Minibinder variants against the exodeoxyribonuclease 7 small subunit

The starting design is a helical minibinder of 94 residues, and the prediction cannot say with confidence how it sits on its target, the exodeoxyribonuclease 7 small subunit of Bacillus velezensis.

Target sequence: MTETKKSEELTFEEAMKGLEGIVAKLEEGDVPLEQAINYFQEGMALSKMCHEKLQHVEKQMDFILKDNGELAPFSVQEEDEGDK

Starting design: SGAIARLIRQLRRLRDNLPPEIEPDTARRLRALISRIIALAEDLLRNAERLARAGGGYIVEALARVYEGLFRIFQLMLRAIEADVEELVRAANQ

Folding the sequences together gives this model.
């Protein structure tokens, strides 16, 4: 293995794409009930994963502030770059 | 929001009022599955209410996107459950 894959630990964006993919499959309307329940359970797992990742970011911001390090202004909030 | 609570009430009505035509072992298993789904949806509702009290910010907005996706999956699954119940009733009446 020359490349380290993190497929077992999804990024936030990968988890969001997974949720959107499940919605698309369910909207097709050809999903049996047992599979639909499995998709919902998978969606709950993805949602929990997203929640944990966002909580991790929040806790890291608090940790930086407590360490008396000057936290960069929440410039992460400027990810939309202000472009249109 | 209120939309999640309404869907939970629909699930409870469905679970508590399964048509008597459905075979008893099948109905028991279906009630158990619906109850698990209700528990997961109640957890989603509590987290969404907590998020609403947390105020604004990019983390709160990102979580809102996640919960909207899961809510749509929940809606679509409810429709699938209702369709399967209708099919079970049709089969029993033949």
């Amino acid at each position: 293995m020359t490349e380290t894959k993190k497929s077992e630990e999804l990024t936030f964006e990968e988890a969001m794409k997974g949720l959107e993919g499940i919605v698309a499959k369910l909207e097709e309307g050809d999903v049996p009930l047992e599979q639909a329940i499995n998709y919902f359970q998978e969606g709950m797992a993805l949602s929990k994963m997203c929640h944990e990742k966002l909580q991790h970011v929040e806790k890291q911001m608090d940790f930086i502030l407590k360490d008396n390090g000057e936290l960069a202004p929440f410039s992460v909030q400027e990810e939309d770059e202000g472009d249109k | 929001s209120g939309a999640i609570a309404r869907l939970i009430r629909q699930l409870r009505r469905l679970r508590d009022n399964l048509p008597p035509e459905i075979e008893p072992d099948t109905a028991r298993r279906l009630r158990a599955l619906i109850s698990r789904i209700i528990a997961l949806a109640e957890d989603l509702l509590r987290n969404a209410e907590r998020l609403a009290r947390a105020g604004g910010g990019y983390i709160v907005e990102a979580l809102a996107r996640v919960y909207e996706g899961l809510f749509r999956i929940f809606q679509l699954m409810l429709r699938a459950i209702e369709a399967d119940v209708e099919e079970l009733v049709r089969a029993a009446n033949q």

All structures and outcomes here come from computation, with nothing measured at the bench. Each trial makes one or more substitutions in the template, the best binder so far, and is judged against it.

Trial 1. Y58P replaces a tyrosine in binder helix 3 that has no reliable contacts in the starting design. The way I read the prediction, Y58P is a non-event for binding. The binder still lacks a definite placement, so no contacts can explain the result. The starting design remains the template.

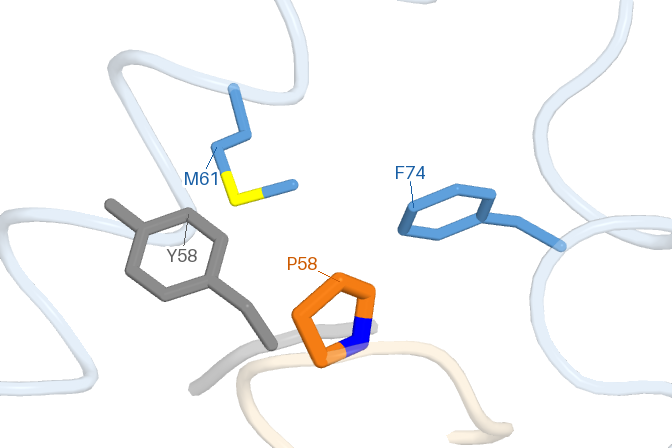
Y58P with target Met61 and Phe74, showing the old side chain in gray, the new one in orange and target residues in blue. Dashes in these pictures mark polar contacts in a single prediction; the text goes by what most predictions agree on, which may be fewer bonds.

Trial 2. M77E puts an acid in place of a helix 3 methionine whose partners are likewise unknown. After M77E, the binder is predicted to hold the target more loosely than the template does. Its placement stays uncertain, so a dislike of charge here is only a guess. Met77 stays.

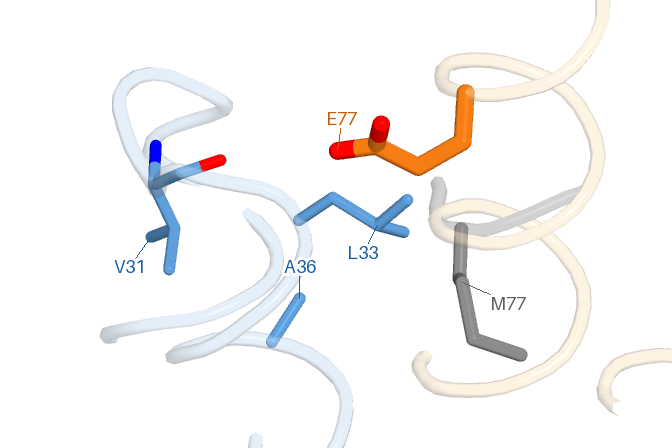
M77E with target Val31, Leu33 and Ala36.

Trial 3. L70Q+M77F changes two helix 3 residues, neither with assignable contacts. With both in place, the modelled binder appears to outbind the template by a wide margin, and it becomes the new template. It now has a defined position: Gln70 lies against target Met44 and Ser47, and Phe77 against target Leu33, Ala36, Ile37 and Phe40. An aromatic ring plausibly suits that oily patch, where glutamate would not, while glutamine suits a partly polar site. Neither substitution can be credited alone.

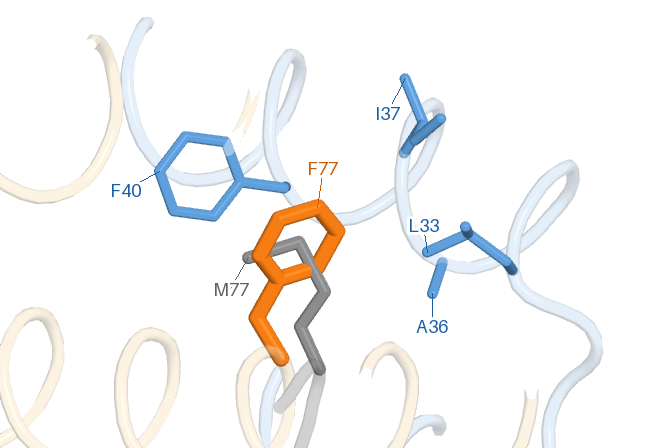
M77F with target Leu33, Ala36, Ile37 and Phe40.

Trial 4. Q70E turns the amide beside target Met44 and Ser47 into an acid. The computed entry for Q70E is a slight improvement on the template. Glu70 keeps both contacts and adds a hydrogen bond to Ser47, probably because a carboxylate is a good acceptor for the serine hydroxyl. Q70E is carried forward.

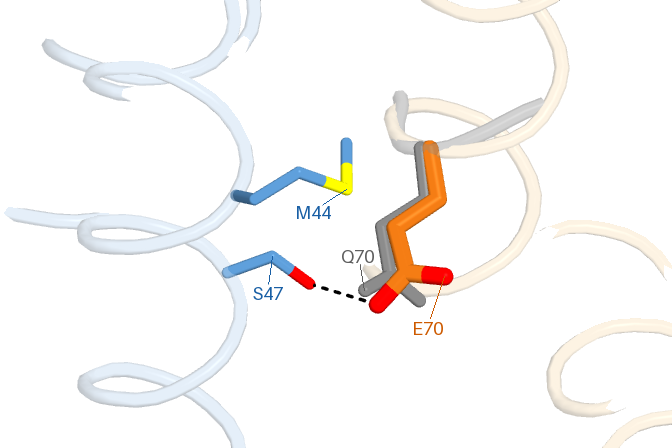
Q70E with target Met44 and Ser47.

Trial 5. I59G removes a helix 3 side chain that rests on target Val57 and Glu58. Binding drops with I59G, per model. Gly59 only grazes target Leu54. Binder Arg72 gains contact with target Glu27, but binder Leu33 loses target Leu33 and binder Tyr67 loses target His51. Lost packing and glycine's weak helix preference may both contribute. Ile59 stays.

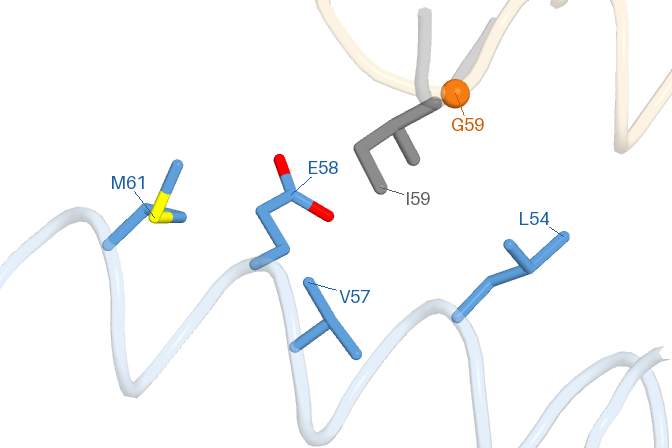
I59G with target Leu54, Val57, Glu58 and Met61.

Trial 6. E70W puts tryptophan where glutamate touches target Met44 and hydrogen-bonds to Ser47. As I see it, E70W is a large predicted loss for binding. The binder can no longer be placed reliably. The indole is probably too bulky for this site and cannot accept the serine's hydrogen bond. Glu70 is retained.

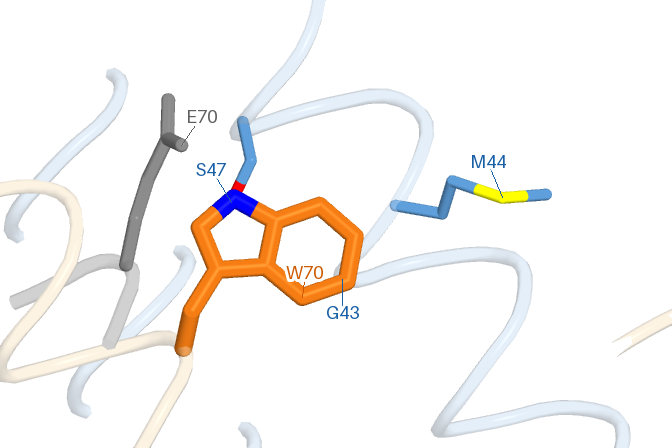
E70W with target Gly43, Met44 and Ser47.

Trial 7. I59D exchanges the isoleucine on target Val57 and Glu58 for a short acid. After I59D, the binder's expected grip is looser than the template's. Asp59 touches only Val57. New contacts appear nearby, including a hydrogen bond from binder Tyr67 to target Glu58, while binder Leu33 and Val66 lose target Ile37 and Ser47, respectively. Together with glycine, this suggests a need for hydrophobic bulk, and repulsion from Glu58 may add to the cost. The template is unchanged.

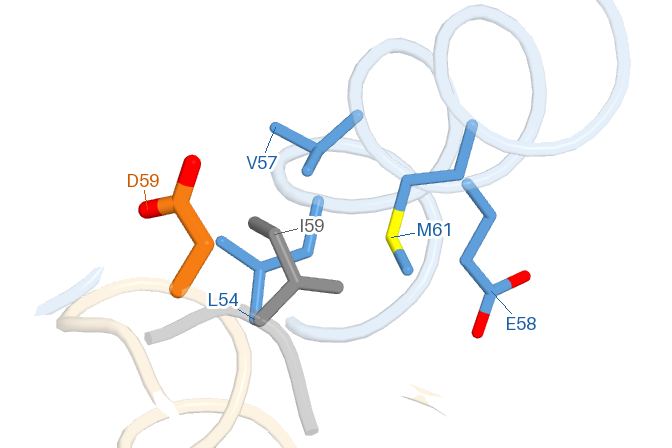
I59D with target Leu54, Val57, Glu58 and Met61.

Trial 8. L33Y enlarges a helix 2 residue that touches the target's own Leu33 and Ile37. With L33Y in place, the binder appears to match the template in predicted binding. Tyr33 keeps only the Ile37 contact, and binder Tyr67 leaves target His51. The position seems to tolerate a ring without profiting from it, and the template keeps leucine.

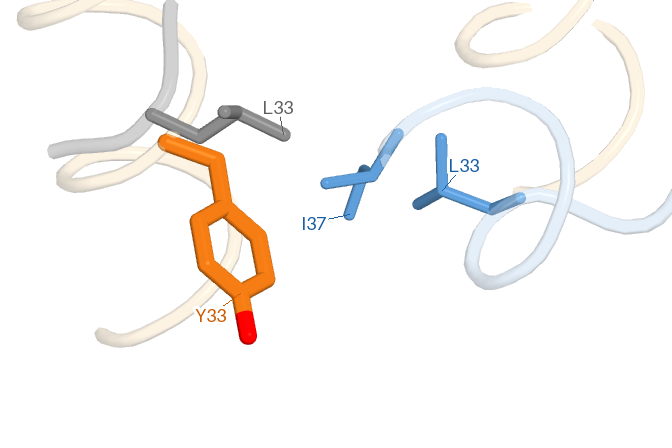
L33Y with target Leu33 and Ile37.

Trial 9. V66T swaps a methyl for a hydroxyl on the helix 3 valine that sits against target Phe12, Ser47 and Cys50. The entry for V66T is a large computed regression from the template. No trustworthy placement remains. Threonine has nearly the shape of valine, so the likely cost is burying a polar group in a mostly nonpolar pocket. Val66 stays.

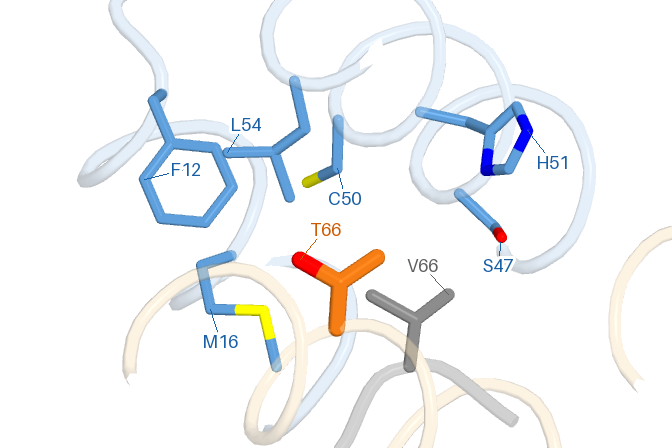
V66T with target Phe12, Met16, Ser47, Cys50, His51 and Leu54.

Trial 10. V66Y+L76I changes the same valine and a helix 3 leucine lying on target Val23, Leu26 and Glu27. With this pair, binding drops steeply, per model. The binder again has no dependable position. Tyrosine may overfill the valine's pocket, but its effect cannot be separated from that of L76I. Neither is kept.

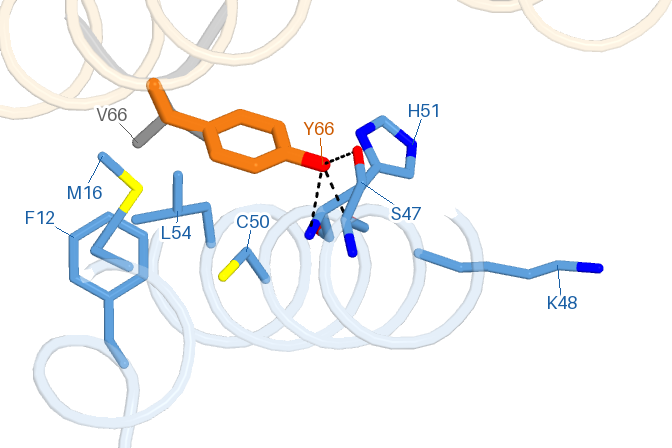
V66Y with target Phe12, Met16, Ser47, Lys48, Cys50, His51 and Leu54.

Trial 11. L63R puts a long, positive side chain where a helix 3 leucine touches target His51 and Leu54. To my eye, L63R is a gain for predicted binding. Arg63 stays against Leu54 and forms a salt bridge with target Glu58. Target His51 also gains a contact with binder Val66 and a hydrogen bond with binder Glu70. Arginine probably works because its stem preserves packing while its tip reaches the acid. L63R enters the template.

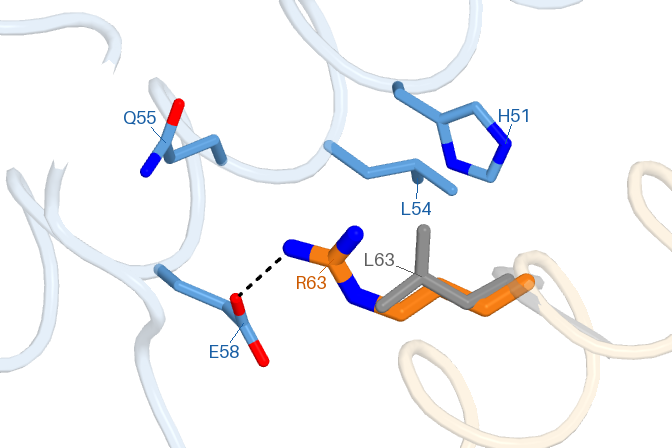
L63R with target His51, Leu54, Gln55 and Glu58.

Trial 12. A62I+R63Y replaces two helix 3 neighbours on target Leu54, including the arginine paired with Glu58. After A62I+R63Y, the binder is predicted to hold on about as tightly as the template does. Both residues still touch Leu54. Ile62 also reaches target Phe12, and Tyr63 hydrogen-bonds to target Glu58 and the backbone of Gln55. Other contacts come and go. The additions may offset the lost salt bridge, although the separate effects are unknown. The template stands.

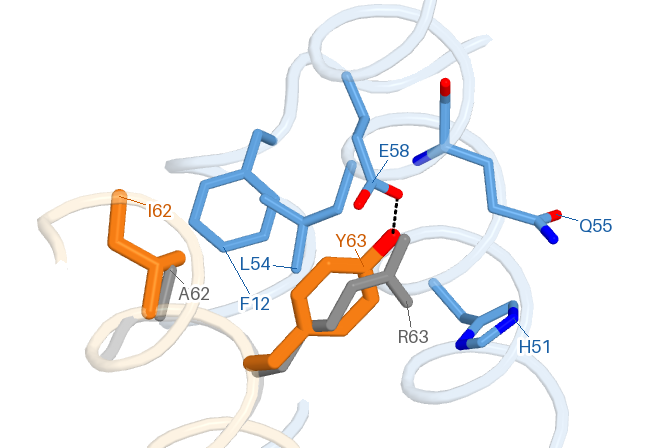
A62I+R63Y with target Phe12, His51, Leu54, Gln55 and Glu58.

Trial 13. V66L lengthens the side chain that now touches target Phe12, Ser47, Cys50 and His51. With V66L in place, the modelled binder appears to fall far short of the template. Leu66 trades Phe12 for target Met16. Binder Arg65 gains a salt bridge to target Glu13, but binder Leu33, Ile37 and Glu70 lose target Leu33, Phe40 and Met44, respectively. Leucine's longer reach may shift the binder on the target. Valine is retained.

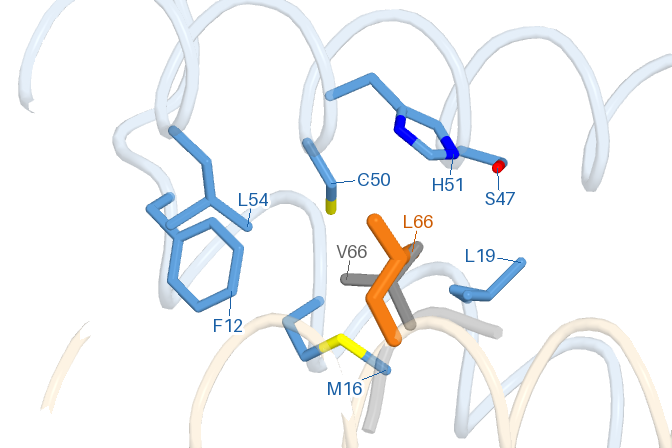
V66L with target Phe12, Met16, Leu19, Ser47, Cys50, His51 and Leu54.

Trial 14. G69K adds a side chain to a helix 3 glycine that only brushes target Leu19 and Val23. The computed entry for G69K is an improvement on the template. Lys69 lies along target Leu19 and Glu20, and binder Arg65 forms a salt bridge with target Glu13. Lysine probably fills a gap and steadies the helix. Its charge may suit the acidic surroundings, though it forms no salt bridge itself. G69K is carried forward.

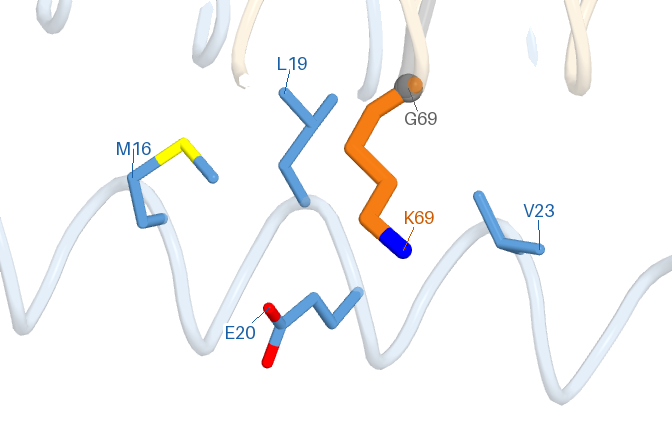
G69K with target Met16, Leu19, Glu20 and Val23.

Trial 15. V66I adds one carbon to the valine, now surrounded by target Phe12, Met16, Ser47, Cys50 and His51. Binding holds steady with V66I, per model. Ile66 exchanges Met16 for target Leu54 and keeps the rest. Like valine, isoleucine is nonpolar and branches at the beta carbon, a combination that threonine, tyrosine and leucine lack and that may explain the tolerance. The template keeps Val66.

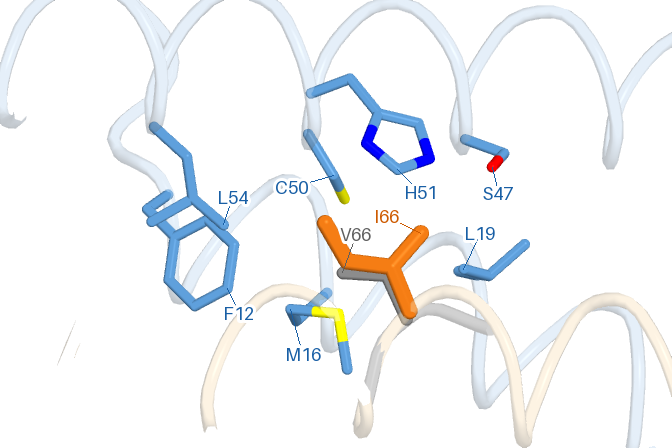
V66I with target Phe12, Met16, Leu19, Ser47, Cys50, His51 and Leu54.

The best design overall carries L63R+G69K+L70E+M77F relative to the start. It is predicted to bind far better than the starting design, with a confidently modelled interface.

Final sequence: SGAIARLIRQLRRLRDNLPPEIEPDTARRLRALISRIIALAEDLLRNAERLARAGGGYIVEARARVYEKEFRIFQLFLRAIEADVEELVRAANQ

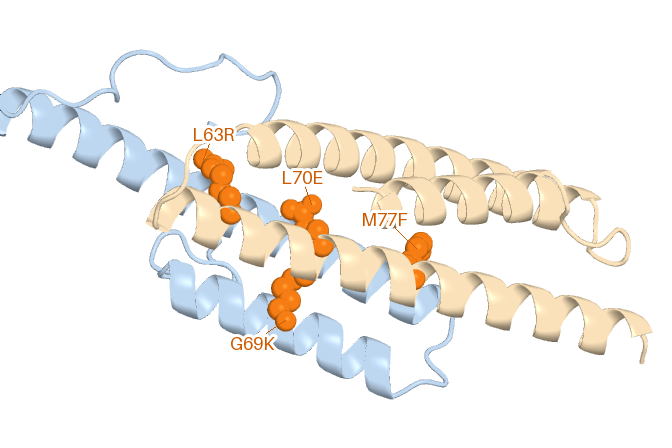
The final complex, with the target in pale blue, the binder in pale orange and side chains that differ from the start as orange spheres.

The predictions favor a binder that lays helix 3 along the target's helices, supported by Leu33, Ile37 and Leu40 of binder helix 2. Much of the interface is hydrophobic. Binder Phe77 covers the patch from target Leu33 to Phe40, and binder Ile73, Phe74 and Leu76 together cover target Val23, Leu26, Phe40 and Met44, though their individual contributions are untested. Position 59 does best with nonpolar bulk against target Val57. Position 66 needs a compact, beta-branched hydrophobe, valine or isoleucine, beside target Phe12 and Cys50.

Around this core, the predictions favor side chains that both pack and complement nearby polar groups: glutamate at 70 for target Ser47 and His51, arginine at 63 for target Glu58, and lysine at 69 along target Leu19 and Glu20. Binder Arg65 and Arg72 add salt bridges to target Glu13 and Glu27. The predictions argue against an acid at 59 or 77, glycine at 59 or 69, tryptophan at 70, and a polar or differently branched side chain at 66.